User: The target is a YcfA family protein, and the site centres on a helix crowded with arginine, lysine and acidic residues. How does an antibody Fv grip a surface whose charges are already well served by water?

Target: MPKLPVLTPRDVIRILEKRGFVLDRAKGSHHIYLHPDTKRRTVVPVHRRDLPQGTLLSILKQAGIDREELEELL

Starting Fv: VH: QVQLVQSGAEVKKPGASVKVSCKAFGYTSTKNSTHWVRQAPGQGLEWVGWIFPKFGITNYAQKFQGRVTMTRDTSISTAYMELSRLRSDDTAVYYCAREGGPYRYSRYFDYWGQGTMVTVSS VL: DIQMTQSPSSVSASVGDRVTIACRASQSDDNYVNWYQQRPGKAPQLLIYATSNRQSGVPSRFSGSGSGTDFTLTINSLQPEDFATYYCQQKSYSTFTFGGGTKLEIK

Here is the predicted structure of the unmutated complex.
């Protein structure tokens, strides 16, 4: 069973930016991040609380960030 | 102990380029972005951009887009900033700074290099 | 882009005084600010991160507070080594922005 760290939306945005994602669109509390080269996109809920494990996993999967990369980007 | 050591002062003519280096000591540099911040004589701090050394991903302030290039050599824990088509108003001290480790509230610069004076004059 | 306005731009004070420095962001998309001290001829040094957290080695006479767009740095019982220039800083979207600085001088 994979064990993901407890991360805030700000932590995830920093991780996405380090991976080359840029803010594409802010729609209320949902910010869409896009990688300009790969065209991958992921949606970050920017509420000020820790992300549920399932939400974090979904964001990372859509961004193409695996667990090893996550550890390098923390 | 964390330390950032920068290359020495440079004197350049308008139209030239300058490349400043920043060598990191005392930490694993691939986990931290390196920022560049400049300060013209008697003026405040101005953010230039950052590089994340593991992937070489960069982000530049709009003012410098097209004139600045940030690179790194991870084998020697060194980041570089090159500014081209220099003008007299590029005269400033250029600092490198480490972005602090993962922290859930803000992004901040916890260690700074000693600065590199770049003088652009005819 | 966000703009950071510091006030006052300079202040004269005596050792032992209490000084408050203000920083205002032009919009409220981040509720945290960082503070730096720059002594004459030296590189800046981190004082306060995330509005109110002192960096390791920073004396307890330095404190930060604020929320929304309005933030303050307070220095209680000024010491001779505190005469320096102070900068606030924030990230807004992809941009990092510094305030214009507050120079703290001996009266």
């Amino acid at each position: 069973m994979p064990k993901l760290p407890v991360l805030t939306p700000r932590d995830v945005i920093r991780i996405l930016e380090k991976r080359g994602f840029v803010l594409d669109r802010a729609k209320g509390s949902h910010h869409i991040y896009l990688h300009p080269d790969t065209k991958r996109r992921t949606v970050v809920p920017v509420h000020r609380r820790d992300l549920p494990q399932g939400t974090l996993l979904s964001i990372l999967k859509q961004a193409g960030i695996d667990r090893e990369e996550l550890e390098e980007l923390l | 102990q964390v330390q950032l050591v920068q290359s020495g002062a440079e004197v350049k003519k308008p139209g030239a380029s300058v490349k400043v280096s920043c060598k990191a000591f005392g930490y694993t540099s691939t986990k931290n972005s390196t920022h560049w911040v400049r300060q013209a004589p008697g003026q405040g701090l101005e953010w230039v951009g950052w590089i994340f050394p593991k992937f070489g991903i960069t982000n530049y302030a709009q003012k410098f887009q097209g004139r600045v290039t940030m690179t790194r050599d991870t084998s020697i824990s060194t980041a570089y900033m090159e500014l081209s088509r220099l003008r007299s108003d590029d005269t400033a001290v250029y600092y490198c700074a480490r972005e602090g480790g993962p922290y859930r509230y803000s992004r901040y610069f916890d260690y700074w290099g000693q600065g590199t004076m770049v003088t652009v004059s005819s | 882009d966000i703009q950071m306005t510091q006030s006052p731009s300079s202040v004269s004070a005596s050792v032992g005084d209490r000084v408050t420095i203000a920083c205002r962001a032009s919009q409220s998309d981040d509720n945290y600010v960082n503070w730096y001290q720059q002594r004459p001829g030296k590189a800046p040094q981190l004082l306060i991160y995330a509005t109110s957290n002192r960096q390791s080695g920073v004396p307890s006479r330095f404190s930060g507070s604020g929320s929304g767009t309005d933030f303050t740095l307070t220095i209680n019982s000024l010491q001779p080594e505190d005469f320096a220039t102070y900068y606030c800083q924030q990230k807004s979207y992809s941009t990092f922005t510094f305030g214009g600085g507050t120079k703290l001088e001996i009266k």

Model: It can pair with the charged tips or cover the hydrocarbon stems beneath them, though burying a charge without a partner is costly. All structures and binding effects here are predictions, not measurements, and may be mistaken. HC and LC mark the binder's heavy and light chains, each numbered sequentially.

User: The first candidate is HC W50D/I57T. HC W50 lies against target E17, and HC I57 against target R19 and G20. Is binding up, down, or flat?

Model: Up, by prediction, so both substitutions carry forward. HC D50 forms a salt bridge with target R14, while HC T57 touches target K18 and G20 and hydrogen-bonds to the K18 backbone. These polar contacts may outweigh a lost bridge between HC R107 and target E17, but neither substitution can be credited alone.

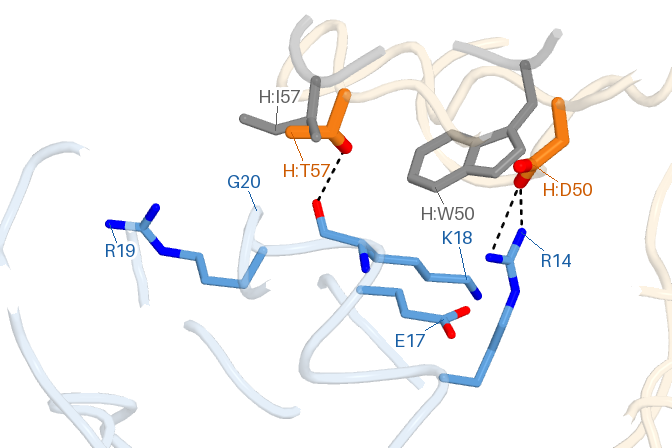
HC W50D/I57T beside target R14, E17, K18 and G20, with old side chains gray, new ones orange and target residues blue. In every panel, a dashed line is a polar contact in that particular model; the text follows the consensus of the predictions, so the two can differ.

User: HC S33 now hydrogen-bonds to target R14. Would HC S33F likely compromise the binder's hold?

Model: Unlikely; the hold is predicted to tighten, making this the best design so far. The ring rests against target R14, E17 and K18. Covering their stems is probably worth more than the serine's hydrogen bond.

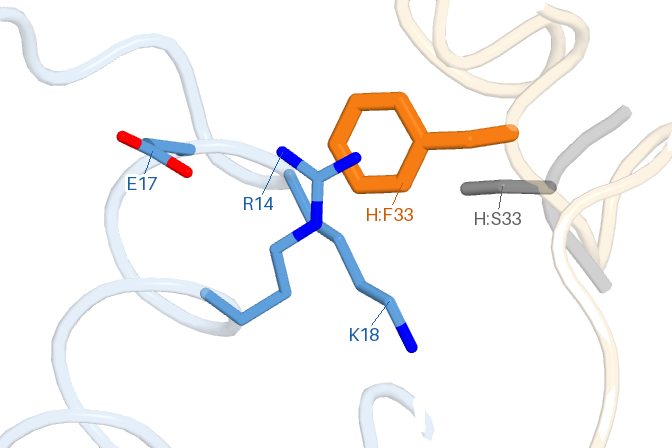
HC S33F with target R14, E17 and K18.

User: HC F52 contacts target K18, and HC F55 contacts target R19 and L73. Does HC F52L/F55T enhance binding?

Model: No, predicted binding falls sharply, and the pair is dropped. The complex cannot be modelled reliably, so lost aromatic coverage is only a possible cause.

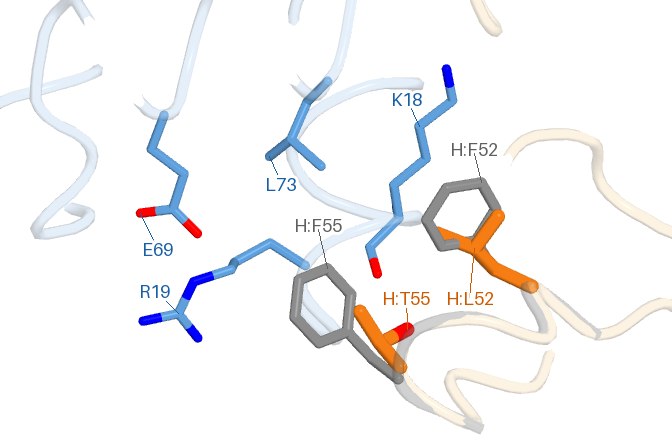
HC F52L/F55T overlaid on the earlier pose, near target K18, R19 and L73.

User: HC E99 pairs with target R14. LC Y93 touches target R10, I13, H31 and V46, with a backbone hydrogen bond to target Y33. Quick check on HC E99Y/LC Y93Q: gain, loss, or wash?

Model: A large predicted loss, so neither is kept. No dependable structure emerges. Trading an arginine's acidic partner for a bulky ring could be costly, but the two effects cannot be separated.

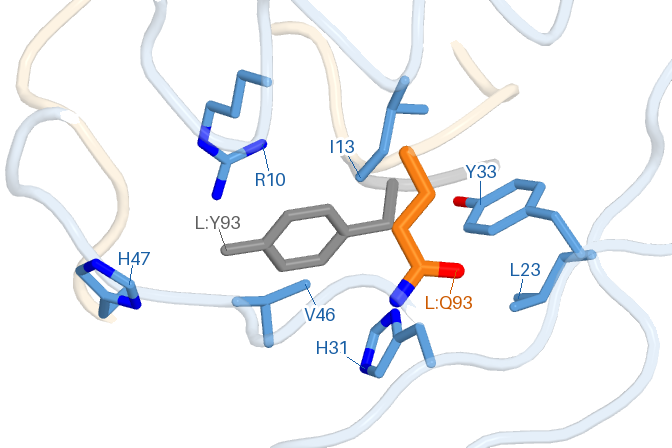
LC Y93Q overlaid on the earlier pose, near target R10, I13, H31 and V46.

User: HC F33 covers target R14, E17 and K18. LC K91 bridges to target E17, makes a backbone hydrogen bond with target R10 and sits against the like-charged target R14. Should I worry about HC F33N/LC K91Y?

Model: Yes, binding is predicted to worsen greatly, and the candidate is set aside. Its placement is uncertain, though giving up both the ring and a salt bridge plausibly outweighs any relief from repulsion.

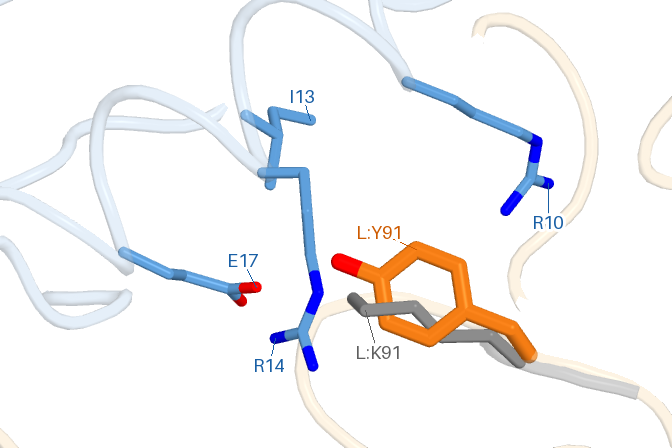
LC K91Y overlaid on the earlier pose, near target R10, R14 and E17.

User: HC F52L/LC Y93W changes the ring on target K18 and the tyrosine on target R10, I13, H31 and V46. Up, down, or flat?

Model: Far down in the predictions, so it goes no further. Both new side chains keep those neighbours, although the backbone hydrogen bond to target Y33 disappears. The contacts hardly explain so large a drop.

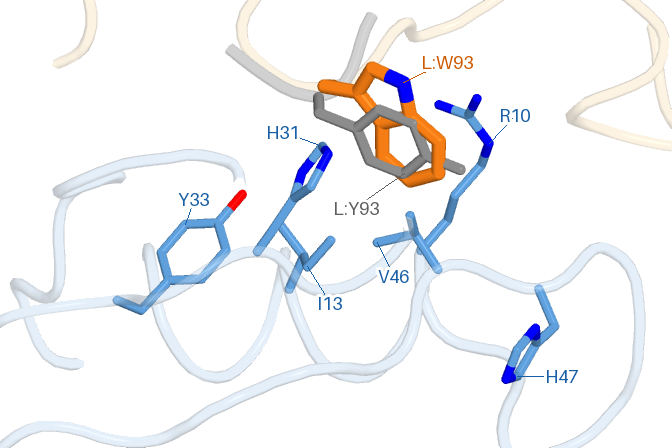
LC Y93W with target R10, I13, H31, Y33 and V46.

User: LC D30 lies against target R10 in a salt bridge. Would LC D30Y likely loosen the hold?

Model: Unlikely; the predicted hold stays about the same, and the aspartate remains. Tyrosine only grazes target R10. The bridge may contribute little overall, as is common when water competes for the charges.

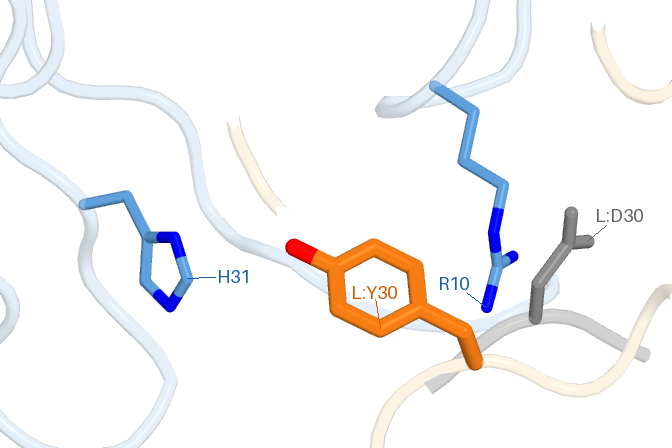
LC D30Y with target R10 and H31.

User: HC T57 hydrogen-bonds to the target's K18 backbone and touches its G20. Does HC T57Q enhance binding?

Model: No, it greatly reduces predicted binding and is discarded. Glutamine still meets target G20 but loses the hydrogen bond, while LC K91 and LC Y93 lose contacts with target R10. A longer polar side chain may fit poorly here and unsettle the wider interface.

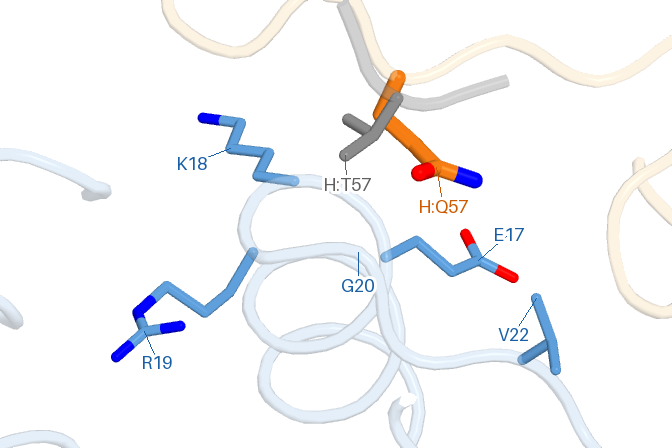
HC T57Q with target K18, R19 and G20.

User: LC S92 only brushes target R10. Quick check on LC S92Y: gain, loss, or wash?

Model: A wash, as computed, so serine stays. The tyrosine finds no lasting contact with the target, which probably explains why its bulk makes little difference.

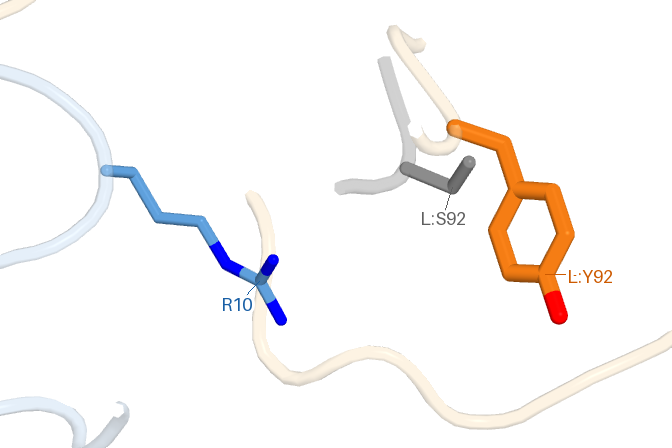
LC S92Y with target R10.

User: HC E99 pairs with target R14, and LC F96 presses against that same arginine. I'm worried HC E99Q/LC F96Y might wreck binding. Should I be?

Model: Yes, binding is expected to be much worse, and both are left behind. There is no trustworthy model of this complex. Removing the negative charge or adding a hydroxyl could each disturb the surroundings of target R14.

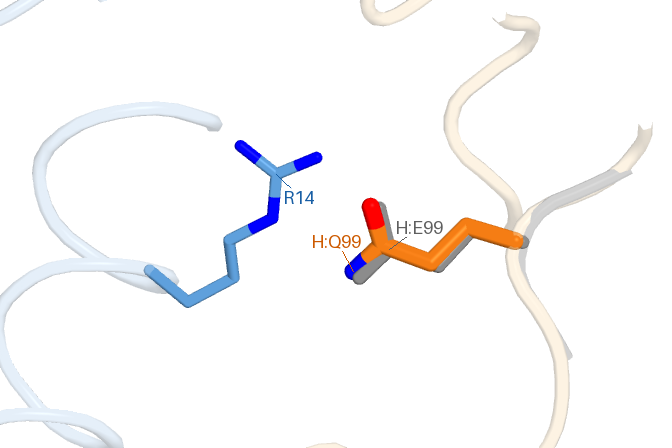
HC E99Q overlaid on the earlier pose, near target R14.

User: LC Y93L alone replaces the tyrosine that touches target R10, I13, H31 and V46 and bonds to target Y33. Up, down, or flat?

Model: Flat, by prediction, so tyrosine is retained. Leucine merely skims those residues, suggesting that the tyrosine's contacts are dispensable. That casts suspicion on HC E99Y and HC F52L in the earlier pairs, although glutamine and tryptophan need not behave like leucine.

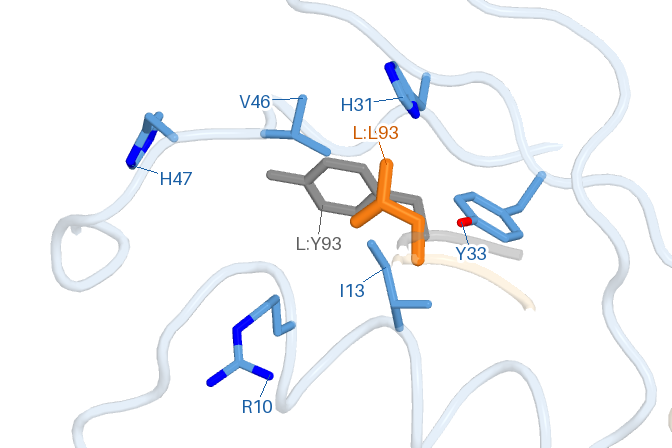
LC Y93L with target R10, I13, H31, Y33 and V46.

User: HC F33 spans target R14, E17 and K18, and HC F52 also meets that lysine. Would HC F33D/F52W likely compromise the hold?

Model: Yes, severely in the predictions, so both phenylalanines stay. The binding geometry is unresolved. Aspartate might repel target E17 while giving up the ring's coverage, and tryptophan might crowd its neighbours.

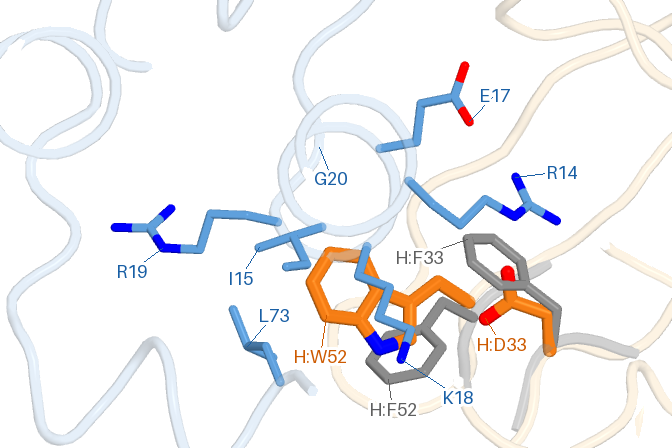
HC F33D/F52W overlaid on the earlier pose, near target R14, E17 and K18.

User: HC F33A/E99M replaces the ring over target R14, E17 and K18 and the glutamate paired with that arginine. Does it enhance binding?

Model: No, computed binding is far weaker, and the best design so far stands. No reliable arrangement is found, but target R14 would presumably lose a cover and a countercharge together.

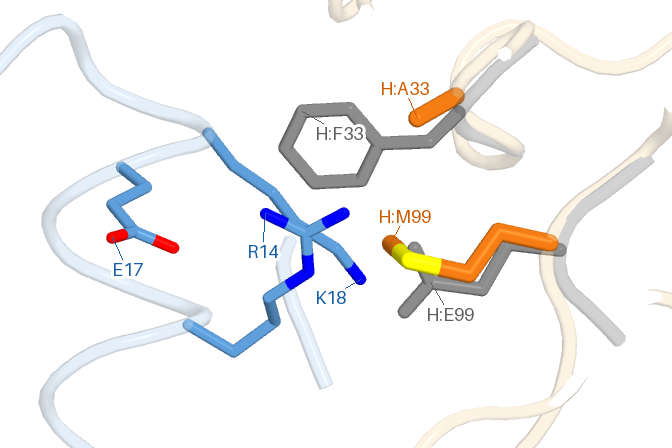
HC F33A/E99M overlaid on the earlier pose, near target R14, E17 and K18.

User: HC F52 rests on target K18, while LC S92 scarcely reaches target R10. HC F52L/LC S92H: gain, loss, or wash?

Model: A large predicted loss, so neither is adopted. Leucine still touches target K18, and histidine finds no stable partner. The binder shifts, separating HC D50 from target R14 and HC F33 from target E17. Every candidate containing HC F52L fares badly, hinting that the ring helps seat the binder, though that substitution never appears alone.

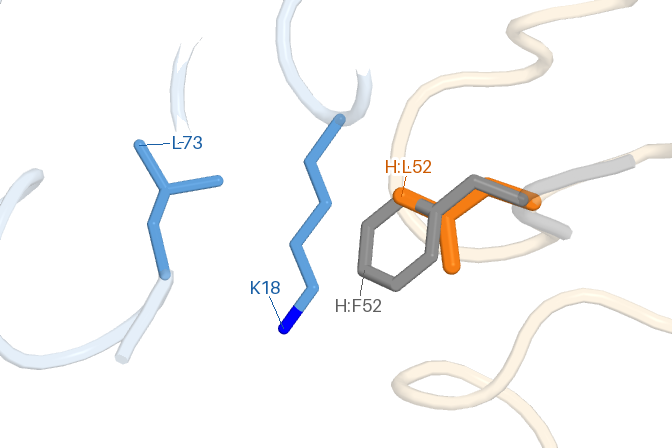
HC F52L with target K18 and L73.

User: Back to LC Y93, with its contacts to target R10, I13, H31, Y33 and V46. Should I worry about LC Y93H?

Model: No, it seems to leave predicted binding about the same, and tyrosine stays. Histidine settles against target L23 instead, so this position apparently tolerates different ways of meeting the target.

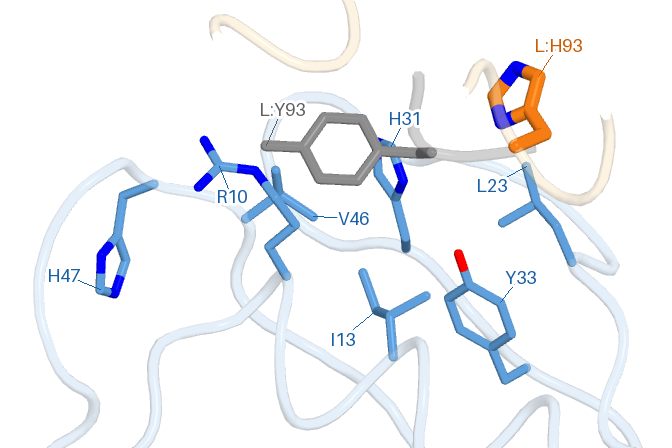
LC Y93H with target R10, I13, L23 and H31.

User: HC D50 bridges to target R14, and HC T57 bonds to the target's K18 backbone and touches its G20. Up, down, or flat after HC D50W/T57L?

Model: Up, as modelled, and both carry forward. HC W50 lies against target E17, and HC L57 against target G20. The binder shifts: HC K31 gains a backbone hydrogen bond to target K18, HC S106 and HC R107 close against target R14, and HC F55 leaves target R19 and L73.

The new packing may repay the lost polar contacts. Since both removing and restoring HC W50 occur in improving pairs, its worth may depend on its neighbours, or HC position 57 may drive both results.

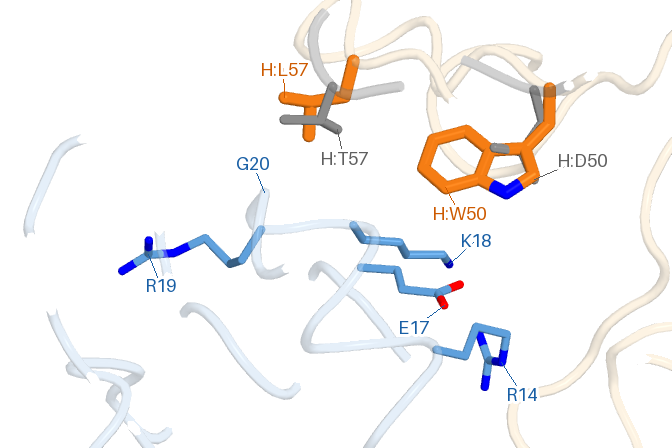
HC D50W/T57L with target R14, E17, K18 and G20.

User: Which design is best overall?

Model: That last candidate, which is predicted to bind far better than the start and has a confidently modelled interface. Its net substitutions are HC S33F/I57L.

Final Fv: VH: QVQLVQSGAEVKKPGASVKVSCKAFGYTSTKNFTHWVRQAPGQGLEWVGWIFPKFGLTNYAQKFQGRVTMTRDTSISTAYMELSRLRSDDTAVYYCAREGGPYRYSRYFDYWGQGTMVTVSS VL: DIQMTQSPSSVSASVGDRVTIACRASQSDDNYVNWYQQRPGKAPQLLIYATSNRQSGVPSRFSGSGSGTDFTLTINSLQPEDFATYYCQQKSYSTFTFGGGTKLEIK

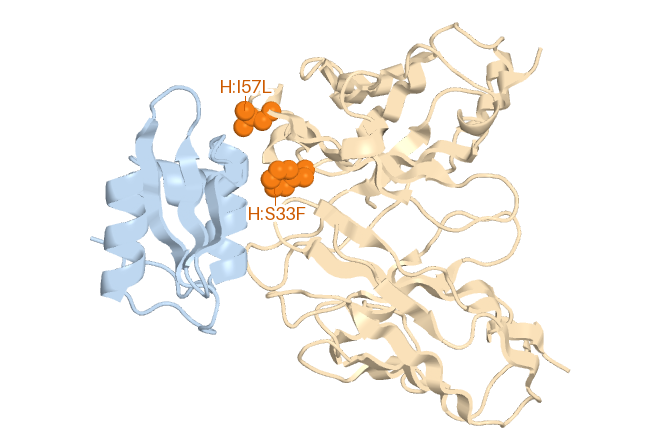
The whole final complex, with the target pale blue, the binder pale orange and side chains that differ from the start as orange spheres.

User: What does this target want from a binder?

Model: The predictions favor aromatic cover over the helix's long charged side chains, with countercharges nearby. The clearest case is HC F33, lying across target R14, E17 and K18, the only gain traced to a single substitution. HC W50 on target E17 and HC F52 on target K18 extend that cover. At HC position 57, beside target G20, leucine and threonine each appear in improving pairs, whereas glutamine is strongly disfavored.

In the final model, LC K91 and HC R107 pair with target E17, HC R104 pairs with target D50, and HC Y103 lies on target P5, L7 and L74. Those HC residues are never varied, so their worth is untested. The LC is more forgiving at positions 30 and 92, which accept tyrosine, and 93, which accepts leucine or histidine, all without predicted gain.

The predictions argue against small or polar residues at HC position 33 and against replacing HC F52. They also favor keeping HC E99 acidic, LC K91 basic and LC F96 unchanged, though the evidence for these residues and HC F52 comes only from paired substitutions.